Mutations in a minibinder against a Pseudonocardiaceae hydrolase

The target is a hydrolase from Pseudonocardiaceae.

Target sequence: MVLVRRGVVDVDVDRVGAGPPVVLLGSIAGGRRVWDPLADALLDRYRVLTLDLHGHGATPPWPGFRPQTLTDQVRLVHAVTAGSTERLGLVGHSFGGAVAMRAAVELGERVRALVLVEPTPFALLARAGHDDLFDAVCASRDRLAEGIAAGRPDEAARELTDHWLGPGHWDALPAERQASVVKGLRHRLAEFDAVTDPGLTLAEVATAEAPTLLIHSPDPLEPVRALVDVLGEARPDWERVELPGAGQWAPLTGAEELKPTISAFLDRHLGP

Starting binder sequence: GRERERERIRLEIEEFRDDDDDDGKRKEYLYLNVNIENDKGGKKPPTLISFIRITDDDGNTTLTIDTETKN

Co-folded model of the target and the binder:
Amino acid sequence: MVLVRRGVVDVDVDRVGAGPPVVLLGSIAGGRRVWDPLADALLDRYRVLTLDLHGHGATPPWPGFRPQTLTDQVRLVHAVTAGSTERLGLVGHSFGGAVAMRAAVELGERVRALVLVEPTPFALLARAGHDDLFDAVCASRDRLAEGIAAGRPDEAARELTDHWLGPGHWDALPAERQASVVKGLRHRLAEFDAVTDPGLTLAEVATAEAPTLLIHSPDPLEPVRALVDVLGEARPDWERVELPGAGQWAPLTGAEELKPTISAFLDRHLGP
Amino acid sequence: GRERERERIRLEIEEFRDDDDDDGKRKEYLYLNVNIENDKGGKKPPTLISFIRITDDDGNTTLTIDTETKN
């Protein structure tokens, strides 16, 4: 038995309200505070937990000694929910949705409600009729890694932004926002590594016990649309809802549409 | 309840690898010692979480998770 590493990670968790726990998981672009509108809607009935994943807020970035997996992020969810056997809800958006899906697999019956807002577990596209889309996501990941390694992070940030959001988006950003994107590129690469890792399988999705709500926008990005279709085929029993506010800014700008839908689902399956 | 409260969670991490050539399986162990302190200095009993991943010769993996709270 060989020691691979020893370390300490300090994670801050904000908690509001009382009742059954609900953990909210987002992406690095959103930060923890984008959840405030949803947390305010839930705090009378639920204990709402928002935690900073690796690379978010004050939580240390993934150390990078190997490519990150979804399981590495789910370690933080296990830590937040340790110390009791309470039933809980998970709400995840985008990258946080992929983390929430893996967490629901690992936590099993404890997860009484799983809410996924345009989740991005891109590895599920592989061998599911969408290999070309999966390969394109992996190529985007690999180009980002190459740009960082070559010492050209500004060019890598432009290419990534315009590839995913369309031409001209990078140039339209104020300089301080461009600098913020460049600063976060290694964390974004770690997230790409995690969502392209084959650590979450369709077999695990097919046998997952959590009642699940899958929310998506009317016009999701093509790989996200394909994921929603893959998940709908694997789990036709999952509730599926289309909401205009479910896109990349969902917790911040879509909150009024998301609140009633998410609240009703939590009340049916977790309940105070 | 309406005030946001902050809790500090300290995860003490140890990760091990065991390459058992006798049965051809690769075993990876991760131990998290979870210590929770609220911003008033209150502490919960420590929790140990053990993650054991076994990878066989075909590349298939099994993950076992065990949680123990010390009183």
């Amino acid at each position: 038995m060989v020691l691979v590493r020893r370390g300490v990670v300090d994670v801050d968790v904000d908690r509001v309200g009382a009742g059954p726990p609900v953990v909210l998981l987002g992406s690095i672009a959103g930060g923890r505070r984008v959840w405030d509108p949803l947390a305010d809607a839930l705090l009378d009935r639920y204990r709402v937990l928002t935690l900073d994943l690796h690379g978010h807020g004050a939580t240390p970035p993934w150390p990078g000694f190997r490519p990150q997996t979804l399981t590495d992020q789910v370690r933080l969810v296990h830590a937040v929910t340790a110390g009791s056997t309470e039933r809980l809800g998970l709400v995840g958006h985008s990258f946080g949705g992929a983390v929430a899906m893996r967490a629901a697999v690992e936590l099993g019956e404890r997860v009484r409600a799983l809410v996924l807002v345009e989740p991005t577990p891109f590895a599920l596209l592989a061998r599911a009729g969408h290999d070309d889309l999966f390969d394109a996501v992996c190529a985007s990941r690999d180009r980002l890694a190459e740009g960082i390694a070559a010492g050209r992070p500004d060019e890598a940030a432009r290419e990534l932004t315009d590839h995913w959001l369309g031409p001209g988006h990078w140039d339209a950003l104020p300089a301080e926002r461009q600098a913020s994107v460049v600063k976060g590129l290694r964390h974004r690469l770690a997230e790409f590594d995690a969502v392209t890792d084959p650590g979450l399988t369709l077999a695990e999705v097919a046998t997952a016990e959590a009642p699940t709500l899958l929310i998506h926008s009317p016009d999701p990005l093509e790989p996200v649309r394909a994921l929603v279709d893959v998940l709908g085929e694997a789990r036709p029993d999952w509730e599926r809802v289309e909401l205009p506010g479910a896109g990349q800014w969902a917790p911040l700008t879509g909150a009024e549409e998301l609140k009633p839908t998410i609240s009703a689902f939590l009340d049916r399956h977790l309940g105070p | 309840g309406r005030e946001r409260e902050r809790e500090r969670i300290r995860l003490e991490i140890e990760e091990f690898r065991d390459d058992d050539d006798d049965d051809g399986k690769r075993k990876e162990y991760l131990y998290l010692n979870v210590n929770i302190e609220n911003d008033k200095g209150g502490k919960k009993p420590p929790t140990l979480i053990s993650f054991i991943r076994i990878t066989d010769d075909d590349g298939n993996t099994t993950l076992t998770i065990d949680t123990e709270t010390k009183n």

All structures and effects on binding described here come from computational prediction, not measurement.

The first round tests R2F/E15F in the binder, a change predicted to destabilize binding. In the N-terminal loop, F2 keeps contact with target L43 and reaches G17, but cannot retain the salt bridge to target D44. On the first strand, F15 preserves the backbone hydrogen bonds to target V4 and R5 but gives up the salt bridge to R5. Either lost charge pair could account for the decline, and the starting design remains the running best.

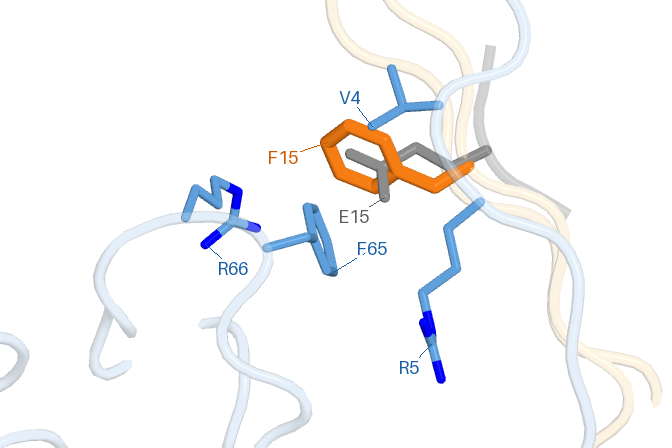
E15F is shown with target V4, R5, F65 and R66, with the old side chain in gray, the new one in orange and target residues in blue. Only one of the repeated predictions is pictured each time, with dashes for its possible hydrogen bonds; the text goes by what most predictions agree on, which may be fewer bonds.

R17M/L32W probably makes a worse binder, according to the prediction. M17 keeps the backbone hydrogen bond to target V2. On the second strand, the larger W32 extends from target R75 to L76 and A79 along a helix, while binder E15 loses its packing against target V4. The extra bulk may disturb the neighboring strand, although the two mutations cannot be separated. Neither is kept.

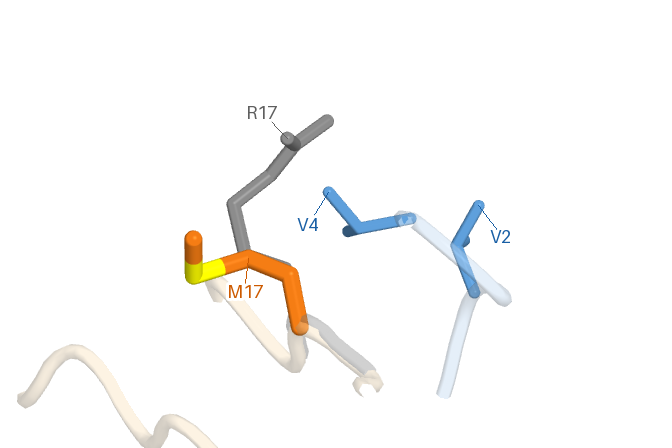
R17M is shown with target V2 and V4.

With E15L/L30E, the complex is predicted to form far less readily, and the pair is dropped. Before the change, E15 forms a salt bridge with target R5 and L30 rests against target R75. Afterward the binder cannot be placed reliably, so no new contacts can be read. Removing a charge pair while putting an acid at a nonpolar packing site is a plausible cause.

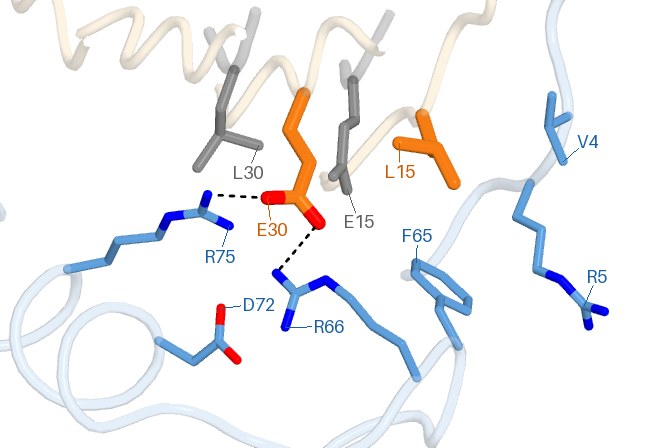
E15L/L30E is shown with target V4, R5, F65, R66, D72 and R75.

The I13G/Y29M substitution is roughly neutral for predicted affinity and is not carried forward. G13 still forms the backbone hydrogen bond to target G7, and M29 touches target M1 as the tyrosine did. Small gains and losses occur elsewhere. Position 13 appears to contribute mainly through its backbone.

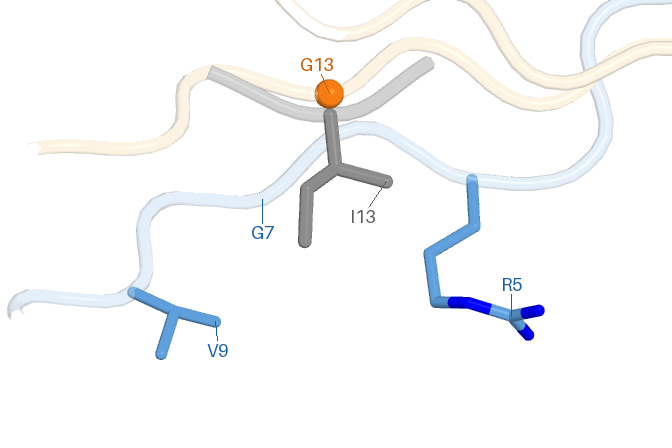
I13G is shown with target R5, G7 and V9.

For I9V/D66K, predicted affinity is higher than that of the running best, and both mutations are kept. On the first strand, the shorter valine retains the backbone hydrogen bond to target V11, and its side chain shifts from target V13 and V80 to A79 and V80. Binder L11 also reaches target L76. A smaller branched residue may let the strand settle against this helix. Position 66 makes no stable target contact before or after, though an indirect contribution remains possible.

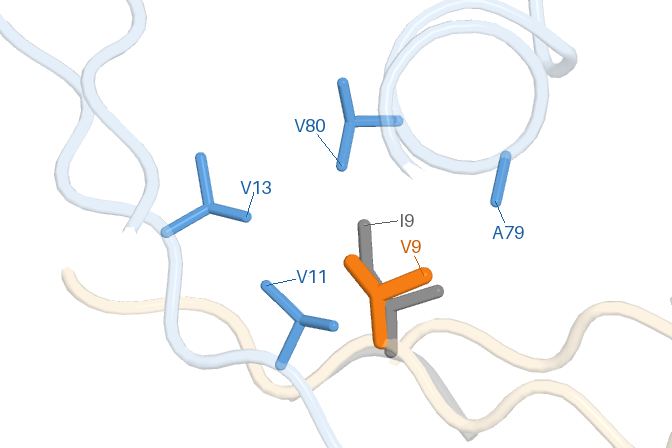
I9V is shown with target V11, V13, A79 and V80.

Introducing E5I/L11I increases predicted affinity, and this variant becomes the running best. I5 keeps the backbone hydrogen bond to target R15. I11 keeps its own to target V9 and still touches A79, but no longer L76, and binder R4 loses a salt bridge to target D40. The contacts do not explain the gain. Isoleucine is β-branched and favors extended backbones, so either mutation may steady the strand that pairs with the target.

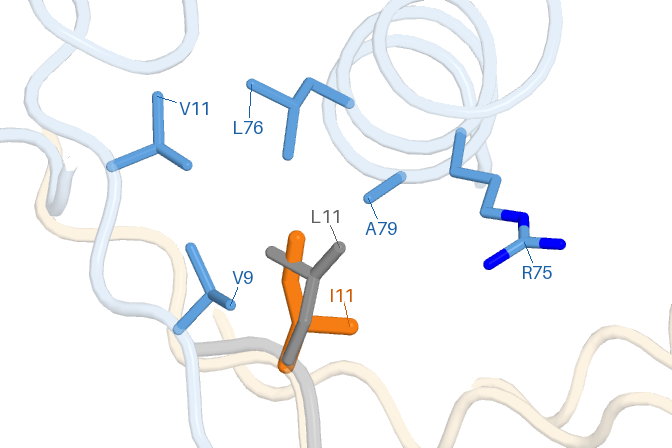
L11I is shown with target V9, V11, R75, L76 and A79.

The next round, I13E/E68K, is predicted to be about neutral for binding. E13 replaces nonpolar contact with target R5 by a salt bridge and keeps the backbone bond to target G7, while position 68 stays off the interface. Binder R4 regains target D40, but binder L32 loses target R75. These exchanges may cancel, and the running best stands.

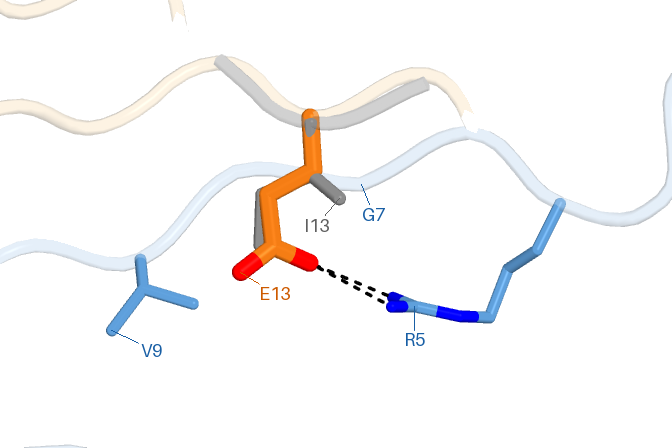
I13E is shown with target R5, G7 and V9.

E14K/D57K is probably a neutral change in the model and is not adopted. K14 turns a salt bridge with target R6 into a close approach of like charges, and loop position 57 has no lasting target contact in either form. Tolerance of the reversal suggests that this charge pair contributes little, perhaps because water screens it.

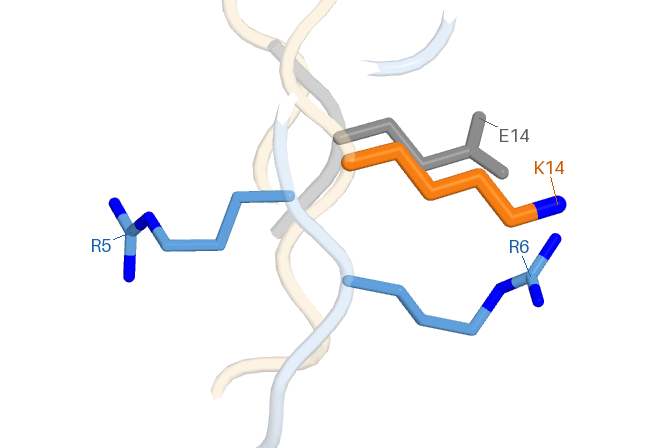
E14K is shown with target R5 and R6.

Upon E7K/R17I, the complex is expected to form less readily, so the pair is set aside. K7 keeps the backbone bond to target V13 but places a positive charge beside target R15, where glutamate formed a salt bridge. I17 adds contact with target V4, and binder E15 switches partners from target R5 to R66. Repulsion is a reasonable explanation, but this is also another decline that accompanies removal of binder R17.

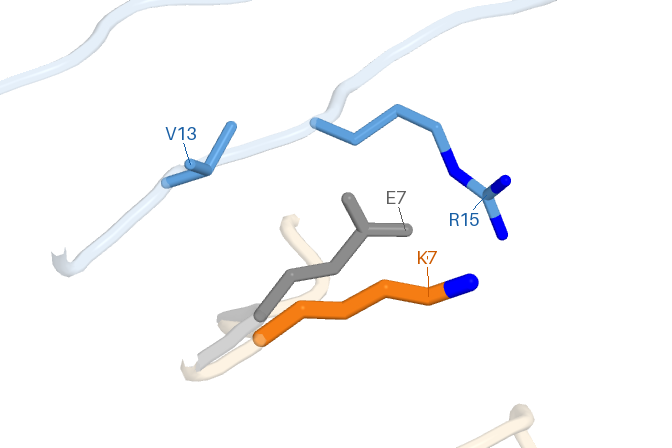
E7K is shown with target V13 and R15.

The F16Y/T69I substitution has little effect on predicted affinity and is not retained. Y16 covers target M1, V2 and L3 just as phenylalanine does, suggesting that either ring suits this patch. On the fourth strand, I69 trades a glancing contact with target A82 for packing against G83, without evident benefit.

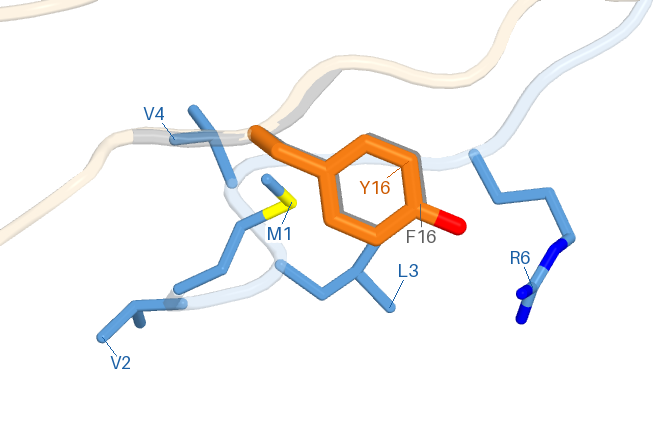
F16Y is shown with target M1, V2, L3, V4 and R6.

For R4D/I65V, computed affinity is lower than that of the running best, which stays in place. The loop arginine forms a salt bridge with target D36, whereas aspartate loses it and brings a like charge close to target D14. Binder R6 also loses its salt bridge to D14, and binder G1 its backbone bond to target G17. The shorter V65 keeps target H78 but not E106. An acid seems poorly matched to this acidic patch, though reduced packing may share the blame.

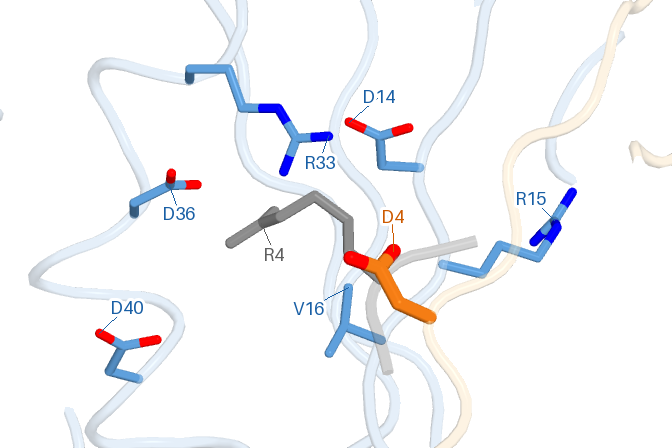
R4D is shown with target D14, R15, V16, R33, D36 and D40.

Introducing I13E/E15F leaves predicted affinity essentially unchanged, and neither mutation is kept. F15 gives up the salt bridge to target R5 and instead lies against R5 and target F65, while E13 pairs with target R5 and R75. Since E15F was part of a decline in the first round, E13 may be compensating here as the acidic partner of R5. Alternatively, the earlier loss came from R2F.

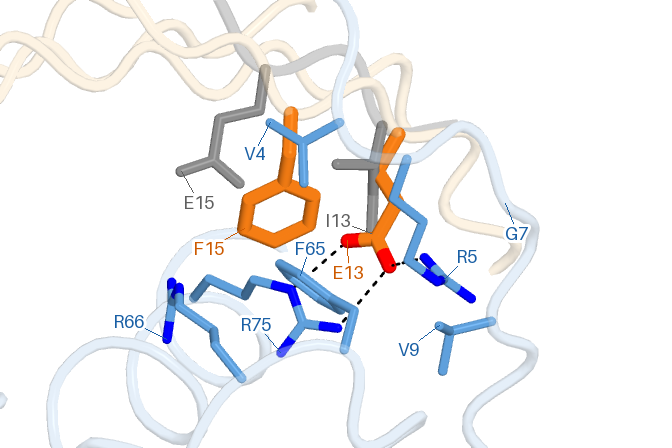
I13E/E15F is shown with target V4, R5, G7, V9, F65, R66 and R75.

I13E/E14K is predicted to be close to neutral for binding and is not carried forward. E13 again forms a salt bridge with target R5, while K14 loses the one with target R6 and only grazes both arginines. This agrees with the earlier rounds in which these positions tolerated a change of charge.

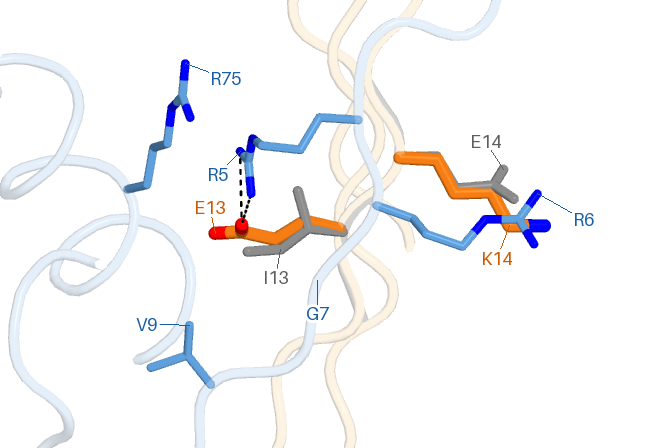
I13E/E14K is shown with target R5, R6, G7, V9 and R75.

E14L/F51G is probably a worse binder by prediction and is discarded. L14 exchanges the salt bridge to target R6 for contact with R5, and binder E15 moves from target R5 to R66. On the third strand, glycine removes the ring that rested on target H78. Because position 14 tolerates lysine, F51G is the likelier cause, perhaps by leaving a gap and loosening the sheet, though it is not tested alone.

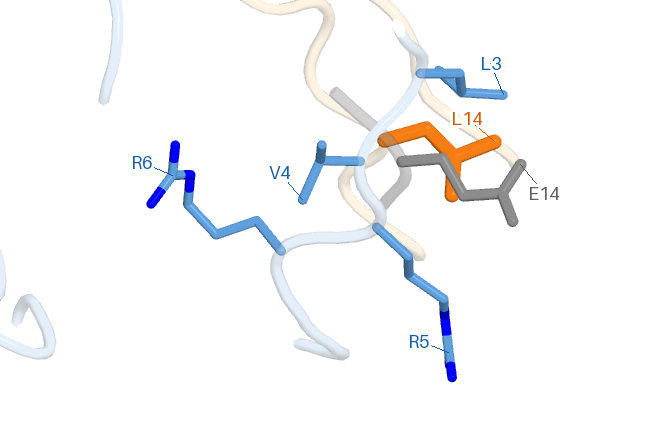
E14L is shown with target L3, V4, R5 and R6.

With G1E/V9I, the complex is predicted to form less readily, and the running best is unchanged. E1 loses the backbone hydrogen bond that glycine made to target G17. I9 returns to target V13 and V80 and leaves A79. Together with the gain from I9V/D66K, this is consistent with a preference for valine, although each comparison includes a second mutation.

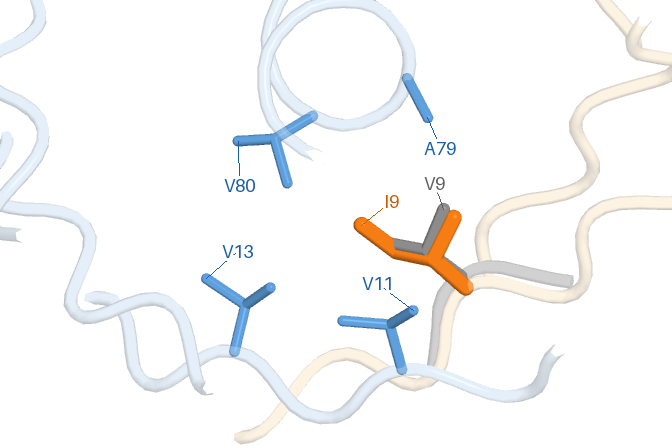
V9I is shown with target V11, V13, A79 and V80.

The R8H/I36T substitution is about neutral for predicted affinity and is not kept. H8 replaces the salt bridge to target D12 with a hydrogen bond and no longer lies against target D10. T36 loses a marginal contact with target A79 and V80. A hydrogen-bonding side chain may be enough at position 8.

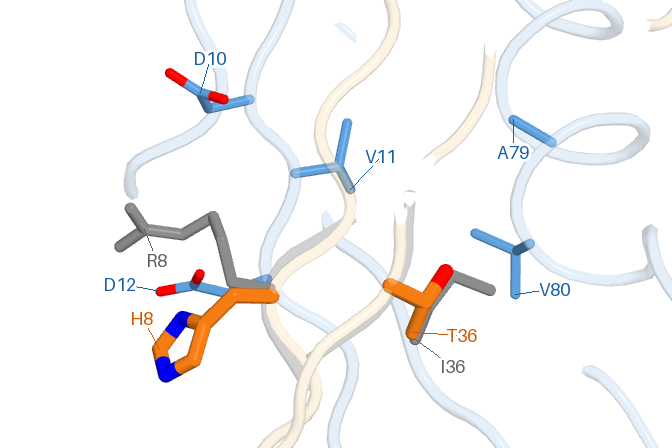
R8H/I36T is shown with target D10, V11, D12, A79 and V80.

The best design overall carries E5I/I9V/L11I/D66K. It is predicted to bind far better than the starting design, with a confidently modelled interface.

Final binder sequence: GRERIRERVRIEIEEFRDDDDDDGKRKEYLYLNVNIENDKGGKKPPTLISFIRITDDDGNTTLTIKTETKN

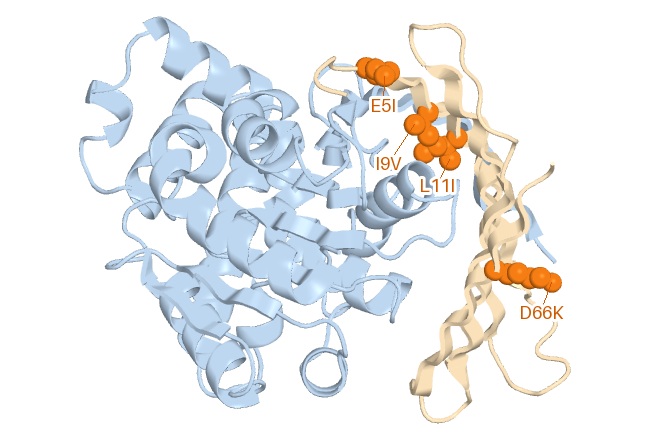
The whole final complex is shown with the target in pale blue, the binder in pale orange and the side chains that differ from the start as orange spheres.

The predictions favor a binder whose first strand, positions 5 to 17, pairs through its backbone with the target segment from R15 to V2. Compact β-branched residues are favored at 5, 9 and 11, with valine at 9 and isoleucine at 11 meeting target A79. An aromatic ring at 16 covers target M1 to L3. Binder L30, L32, V34, I49, F51 and I65 supply nonpolar packing against the target helix bearing R75, H78 and A79.

The favored charges complement the target: arginines at binder positions 2, 4 and 6 for target D44, D36 and D14, glutamate at 7 for target R15, and an acid within reach of target R5, supplied by E15. Binder positions 8, 13 and 14 appear more permissive, and G1 and R17 are best left in place. The predictions argue against reversing the charge at 4 or 7, placing an acid at 30 or a bulky ring at 32, and removing the ring at 51. Because every round pairs two mutations, these preferences for single positions remain inferences.